# Shaping a nanobody against a Chitinophaga AraC-like protein

The target is an AraC-like DNA-binding protein from Chitinophaga.

Target sequence: MAGSSSIRVSKRDMEAGKKVIAYIDSNYDQAITQESLSYSFNISVKNLQAAFQKLVKVSIHKYIEQKRLQAAMAMLEDDEYSIKEIFSKVGYSSQSHFGEFFKKHTGITPAQYRVRKTA

Starting nanobody, numbered sequentially: QVQLVESGGGLVQPGGSLRLSCVASGFLLGYFNVNWFRQAPGKEREFVAGVTTPGGSTYYADSVKGRFTVSRDDAKNTVYLQMNSLKPEDTGVYYCKRVVGIGSLDLWGQGTQVTVSS

The predicted pose of the binder on its target:
Amino acid sequence: MAGSSSIRVSKRDMEAGKKVIAYIDSNYDQAITQESLSYSFNISVKNLQAAFQKLVKVSIHKYIEQKRLQAAMAMLEDDEYSIKEIFSKVGYSSQSHFGEFFKKHTGITPAQYRVRKTA
Amino acid sequence: QVQLVESGGGLVQPGGSLRLSCVASGFLLGYFNVNWFRQAPGKEREFVAGVTTPGGSTYYADSVKGRFTVSRDDAKNTVYLQMNSLKPEDTGVYYCKRVVGIGSLDLWGQGTQVTVSS
């Protein structure tokens, strides 16, 4: 259906979007702004958003959130990481906000997740 | 226990097909990107195919494009690799990998052997 592919993104912008994805995959724990990405990867914010939507089907903000959640789940599976410190290691500034976010997305608290995943 | 277990490998003639499965235990695979790798005897482990979440985008090594298809069934906690038109060059141990982007937290399966011989 033609309507589902109406957004057009140049080859150059698609390549920039892929580089931004790789950057986020390695730096999700840092403060990232669309403006800093725009300057660093030589692509307008608008075109970056369009490329991102086509490549990963979510906003840049949602993608960063998902990477942080993935890292938190993996850290909770490993006894090396204390629950108390995980929120900051994945880039959140508040343990209580991280806890609410984690429960919203997984249905359980970080502590409950750890009990279910560790032997 | 957190683990990935591959299955579906075996011996097949050139031109044949195999379907590999990667089943996750102890965690929900639907939250993670999953890549397939293979390792031929005497060679380094090489990327084969991957599937993302969300969106389910797929990507492939040039050597397998058009012949292999990766897919996911998050309800079954499983990722599949459908391998068609198999060649002797596809012989190796196939591994799935849960990708996190923090190397010590990436998770590998034990591997399943695929042998393509005439």
């Amino acid at each position: 259906m033609a309507g589902s592919s109406s957004i057009r993104v140049s080859k150059r912008d698609m390549e920039a979007g892929k580089k931004v994805i790789a950057y986020i995959d390695s730096n999700y724990d840092q403060a990232i702004t669309q403006e800093s990405l725009s300057y660093s990867f030589n692509i307008s914010v608008k075109n970056l958003q369009a490329a991102f939507q086509k490549l990963v089907k979510v906003s840049i903000h949602k993608y960063i959130e998902q990477k942080r959640l993935q890292a938190a789940m993996a850290m909770l599976e490993d006894d090396e990481y204390s629950i108390k410190e995980i929120f900051s290691k994945v880039g959140y500034s508040s343990q209580s906000h991280f806890g609410e976010f984690f429960k919203k997305h997984t249905g359980i608290t970080p502590a409950q997740y750890r009990v279910r995943k560790t032997a | 226990q957190v683990q990935l277990v591959e299955s579906g490998g075996g011996l097949v003639q050139p031109g044949g097909s195999l379907r590999l499965s990667c089943v996750a235990s102890g965690f929900l695979l639907g939250y993670f990107n999953v890549n397939w790798f293979r390792q031929a005897p005497g060679k380094e482990r090489e990327f084969v195919a991957g599937v993302t979440t969300p969106g389910g985008s797929t990507y492939y090594a040039d050597s397998v494009k058009g012949r292999f298809t990766v897919s996911r069934d998050d309800a079954k906690n499983t990722v599949y690799l459908q391998m068609n038109s198999l060649k002797p060059e596809d012989t190796g141990v196939y591994y799935c990998k849960r990708v996190v982007g923090i190397g010590s937290l990436d998770l590998w399966g034990q591997g399943t052997q695929v042998t393509v011989s005439s």

All structures and binding outcomes here come from computational prediction, not measurement.

## The CDR1 and CDR3 contacts

Round 1 puts tryptophan in place of binder Tyr31 and phenylalanine in place of Gly55. Tyr31 rests against target Leu69 and Met73 and hydrogen-bonds to Gln70 and the His105 backbone; Gly55 grazes target Lys57. The variant should bind about as well as the starting design, which remains the template. Trp31 trades the His105 hydrogen bond for packing against target His105 and Thr106, and Phe55 meets target Val58. Gains and losses may cancel.

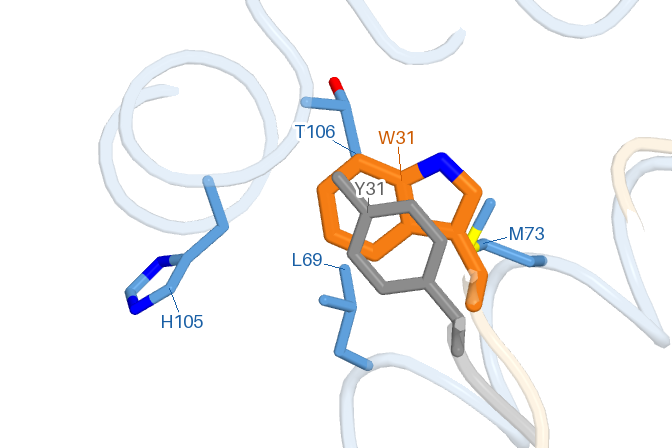
Tryptophan in place of Tyr31, with the old side chain gray, the new one orange, and target Leu69, Met73, His105 and Thr106 blue. Each close-up shows one of several predicted models, with close polar atoms joined by dashes; the text counts only contacts that most of the models share.

Round 2 tries glutamate in place of Leu28, which brushes target Lys117, and phenylalanine in place of Leu105, which nestles against target Ala74, Met75 and Tyr81. The predicted call: far worse. No reliable bound arrangement emerges, so contacts cannot show which replacement is responsible.

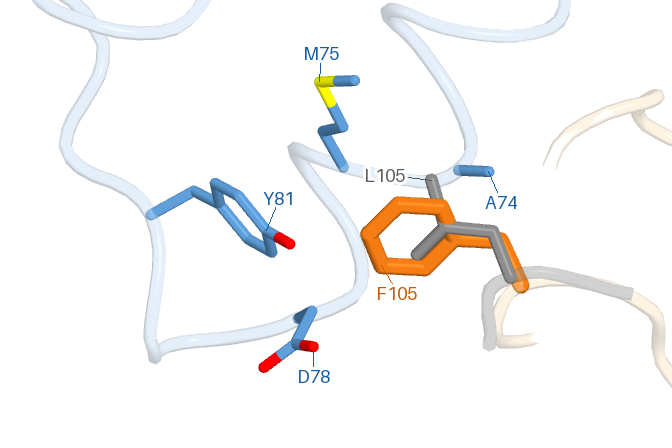
Phenylalanine in place of Leu105, with target Ala74, Met75, Asp78 and Tyr81.

Round 3 combines glutamine in place of Leu28, near target Lys117, with tyrosine in place of Val100, which covers target Ala71 and Ala74. Applied to the template, the pair strongly disfavors predicted binding. The binder cannot be placed with confidence. Tyrosine may be too bulky against this helix, although both this round and the previous one also remove Leu28.

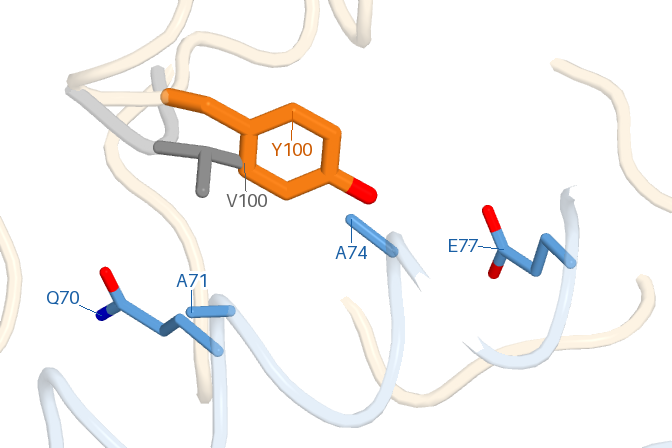
Tyrosine in place of Val100, with target Gln70, Ala71, Ala74 and Glu77.

## CDR2 beside target Val56

Round 4 puts valine in place of Ser57, which only skims target Leu55. Modeling suggests that the binder gains affinity, and this variant becomes the template. Val57 now leans on target Val56, probably burying nonpolar surface that the small, polar serine leaves exposed.

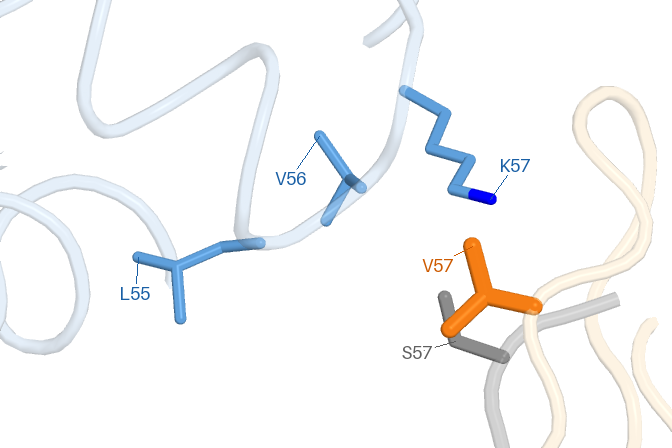
Valine in place of Ser57, with target Leu55, Val56 and Lys57.

Round 5 tries isoleucine in place of Val57, the partner of target Val56, and proline in place of Ile102, loosely adjoining target Tyr28, Ala71 and Met75. Predicted binding is on par with the template's, so neither is kept. Ile57 spreads across target Leu55, Val56 and Lys57, while Pro102 grazes target Asp25 and Ser26. Valine may already supply the useful packing.

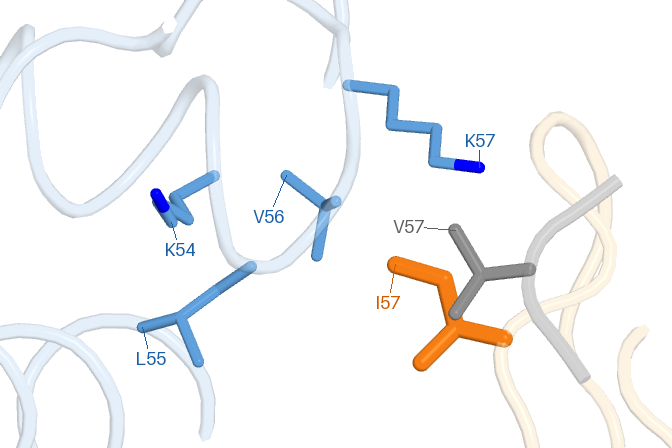
Isoleucine in place of Val57, with target Lys54, Leu55, Val56 and Lys57.

## Along the helix bearing target Gln70

Round 6 puts leucine in place of Asn33, which lightly contacts target Gln70. This variant should bind far less tightly than the template. Leu33 makes only glancing contact with target Lys67 and Gln70. A likely problem is that it cannot hydrogen-bond with either polar neighbor.

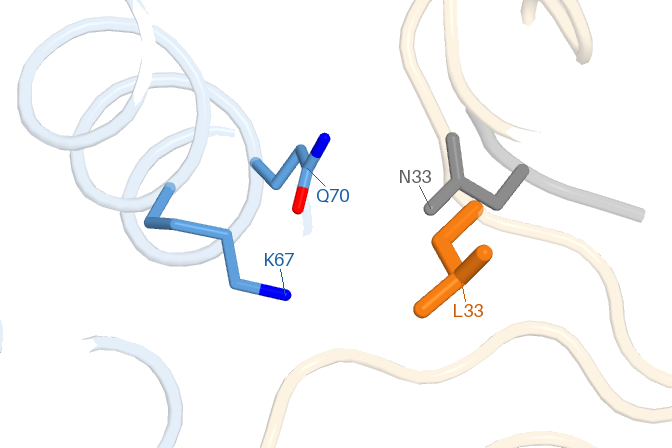
Leucine in place of Asn33, with target Lys67 and Gln70.

Round 7 brings aspartate in place of Asn33, serine in place of Thr53 and proline in place of Ile102. The old residues touch the target only lightly: Asn33 at Gln70, Thr53 at Gln66 and Gln70, and Ile102 at Tyr28, Ala71 and Met75. The computed verdict: far better, and all three enter the template.

Asp33 forms a salt bridge with target Lys67, Ser53 makes a backbone hydrogen bond to target Gln70, and Pro102 skims target Asp25, Ser26 and Tyr28. The charge pair is a plausible contributor, but no variant isolates it.

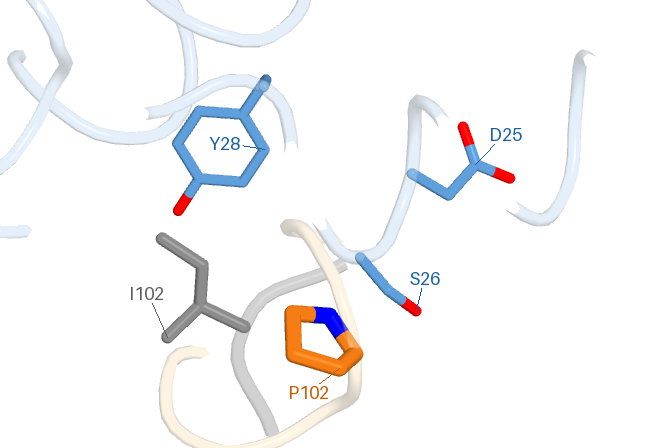
Proline in place of Ile102, with the earlier binder overlaid on the variant's pose, beside target Asp25, Ser26 and Tyr28.

Round 8 tests phenylalanine in place of Tyr31, which lies against target Leu69 and Met73 and hydrogen-bonds to Gln66, Gln70 and His105. The replacement is predicted to be binding-neutral and is not adopted. Phe31 keeps the packing and adds target Thr106, but loses the Gln66 and His105 bonds. The ring seems to matter more than its hydroxyl.

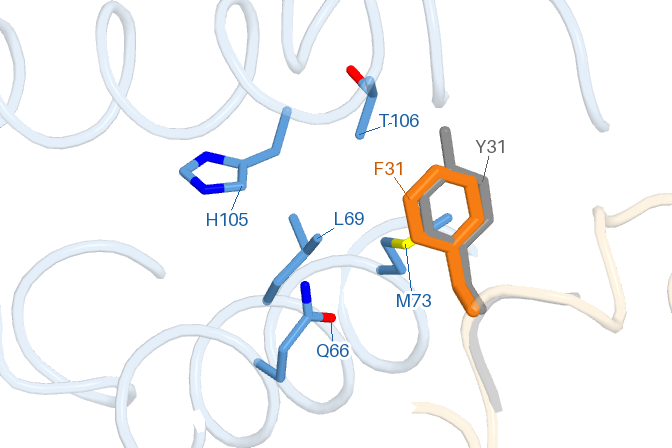
Phenylalanine in place of Tyr31, with target Gln66, Leu69, Met73, His105 and Thr106.

Round 9 puts glycine in place of Phe32, whose ring presses on target Gln70 and Met73. Modeling suggests a large loss of affinity. Gly32 scarcely reaches Gln70, and new contacts elsewhere, including binder Leu28 against target Met73, do not compensate. Removing the ring probably leaves a gap and may loosen CDR1.

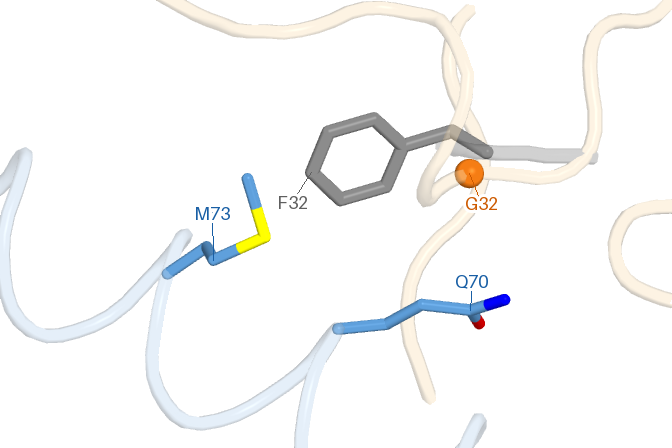
Glycine in place of Phe32, with target Gln70 and Met73.

Round 10 tries tyrosine in place of Phe32, at the same contact with target Gln70 and Met73. This variant's predicted binding is far weaker than the template's. Tyr32 holds on to Gln70 but loses Met73. The site may lack room or a partner for the hydroxyl, so a difference tolerated at binder position 31 appears costly next door.

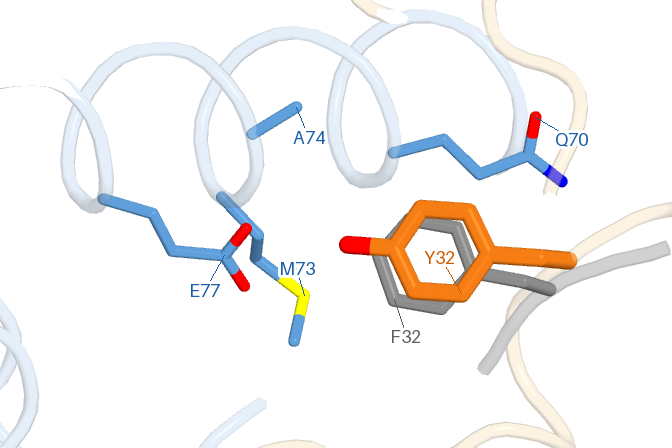
Tyrosine in place of Phe32, with target Gln70, Met73, Ala74 and Glu77.

## Across target Leu55, Met73 and Glu77

Round 11 introduces leucine in place of Val57, asparagine in place of Tyr59 and tyrosine in place of Arg98. In the template, Val57 sits against target Val56 and Lys57, Tyr59 hydrogen-bonds to the target's Leu55 backbone, and Arg98 forms a salt bridge with target Glu77. The variant is expected to bind far less tightly. No dependable structure of the complex results. Losing the salt bridge or hydrogen bond could matter, but the replacements cannot be judged separately.

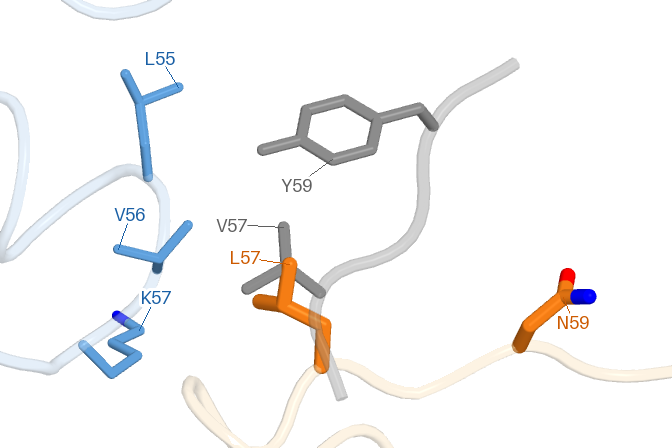
Leucine in place of Val57 and asparagine in place of Tyr59, with target Leu55, Val56 and Lys57.

Round 12 puts glutamate in place of Tyr31, the ring over target Leu69 and Met73. The predicted call: worse. Glu31 hydrogen-bonds to target Gln66 and Gln70 but gives up the nonpolar packing and the bond to target His105. Since phenylalanine and tryptophan also lack that bond, lost packing is the likelier cause.

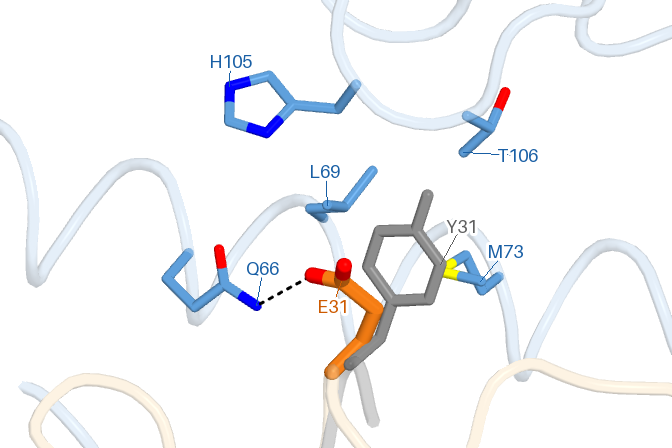
Glutamate in place of Tyr31, with target Gln66, Leu69, Met73, His105 and Thr106.

Round 13 combines arginine in place of Gly26, serine in place of Tyr31 and phenylalanine in place of Pro54. Gly26 hydrogen-bonds through its backbone to target Lys117, Tyr31 covers target Leu69 and Met73, and Pro54 meets target Val58 and Gln66. Applied to the template, the set disfavors predicted binding. Arg26 and Phe54 preserve their predecessors' contacts, whereas Ser31 keeps target Gln70 and Met73 but loses Gln66, Leu69 and His105. The missing ring is again a suspect, though not isolated here.

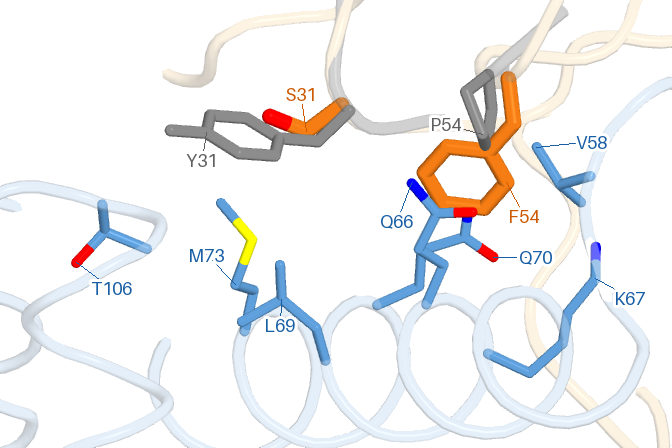
Serine in place of Tyr31 and phenylalanine in place of Pro54, with target residues including Val58, Gln66, Leu69 and Met73.

## The CDR2 tip and the CDR3 loop

Round 14 tries isoleucine in place of Pro54, which rests on target Val58 and Gln66, and serine in place of Asp106, which has no consistent target contact. Modeling suggests that the binder gains affinity, and both join the template. Ile54 keeps those partners and adds target Lys62, while binder Ser53 gains a hydrogen bond to target Gln70. Broader packing may explain the gain, though Ser106, still without a steady partner, could act indirectly.

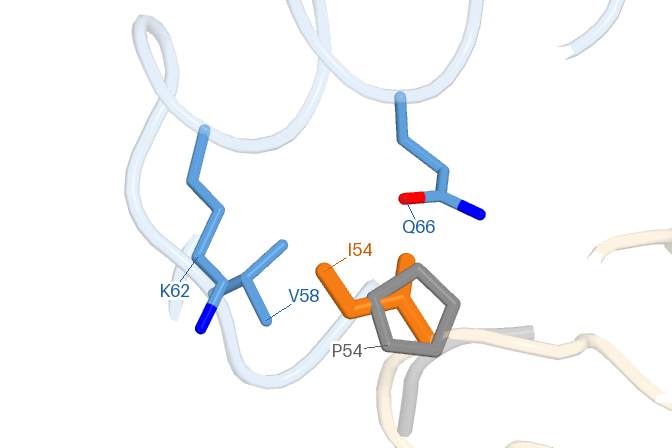
Isoleucine in place of Pro54, with target Val58, Lys62 and Gln66.

Round 15 puts glycine in place of Pro102, which brushes target Asp25 and Ser26. Predicted binding matches that of the template, which keeps its proline. Gly102 forms a backbone-to-backbone hydrogen bond with target Asp25, a benefit perhaps offset by greater loop flexibility.

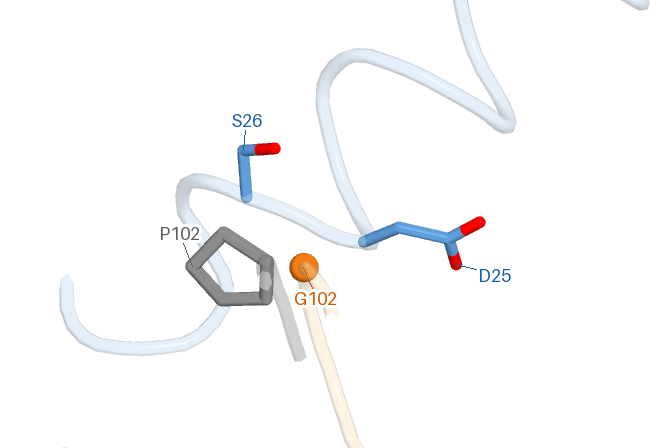
Glycine in place of Pro102, with target Asp25 and Ser26.

Round 16 pairs histidine in place of Phe27, which grazes target Glu77 and Tyr113, with lysine in place of Leu105, seated among target Ala71, Ala74, Met75 and Tyr81. The variant should bind far less tightly than the template. His27 retains the light contacts, but Lys105 leaves the patch and merely skims target Asp78, while binder Val100 loses target Ala71. A charge probably suits this nonpolar surface poorly, although histidine may share the blame.

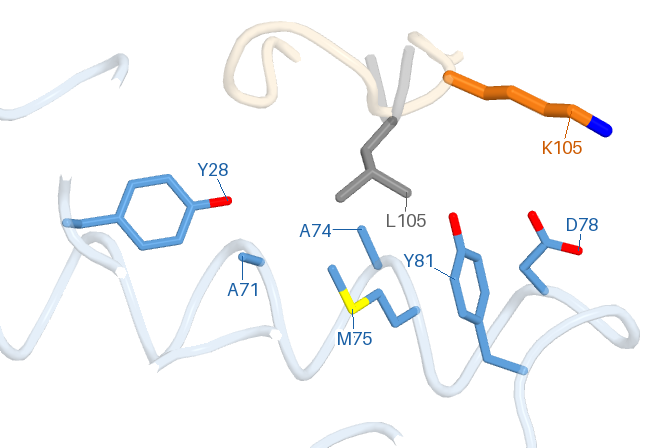
Lysine in place of Leu105, with target Tyr28, Ala71, Ala74, Met75, Asp78 and Tyr81.

## The whole interface

The best design is the template from round 14, predicted to bind far better than the start and with a confidently modeled interface. It carries the replacements Asp33, Ser53, Ile54, Val57, Pro102 and Ser106.

Final sequence: QVQLVESGGGLVQPGGSLRLSCVASGFLLGYFDVNWFRQAPGKEREFVAGVTSIGGVTYYADSVKGRFTVSRDDAKNTVYLQMNSLKPEDTGVYYCKRVVGPGSLSLWGQGTQVTVSS

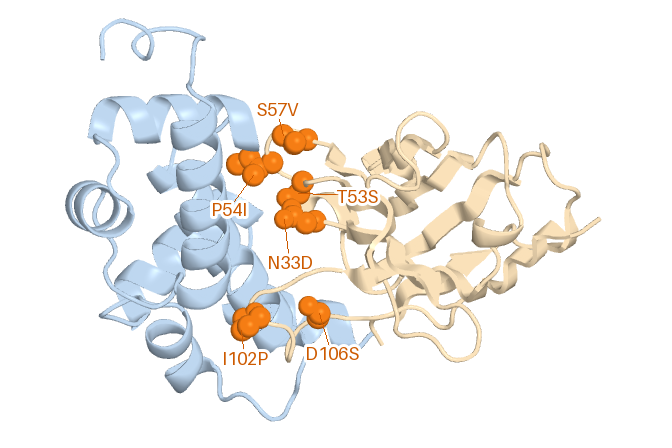
The final complex, with the target pale blue, the binder pale orange and side chains that differ from the start as orange spheres.

The predictions favor an aromatic ring at binder position 31 over target Leu69 and Met73, and phenylalanine at 32 against target Gln70 and Met73. They also favor aliphatic side chains on either flank: Ile54 and Val57 around target Val58 and Val56, and Val100 and Leu105 around target Ala71 and Ala74. In the preferred design, binder Asp33 and Arg98 complement the charges of target Lys67 and Glu77, while binder Ser53 and Tyr59 supply hydrogen bonds. Binder position 102 appears tolerant.

The predictions disfavor glutamate at binder position 31, glycine or tyrosine at 32, and leucine at 33. Replacing Leu28, Tyr59 or Arg98, or putting a ring at 100 or 105 or a charge at 105, also looks risky, though that evidence comes only from combined replacements.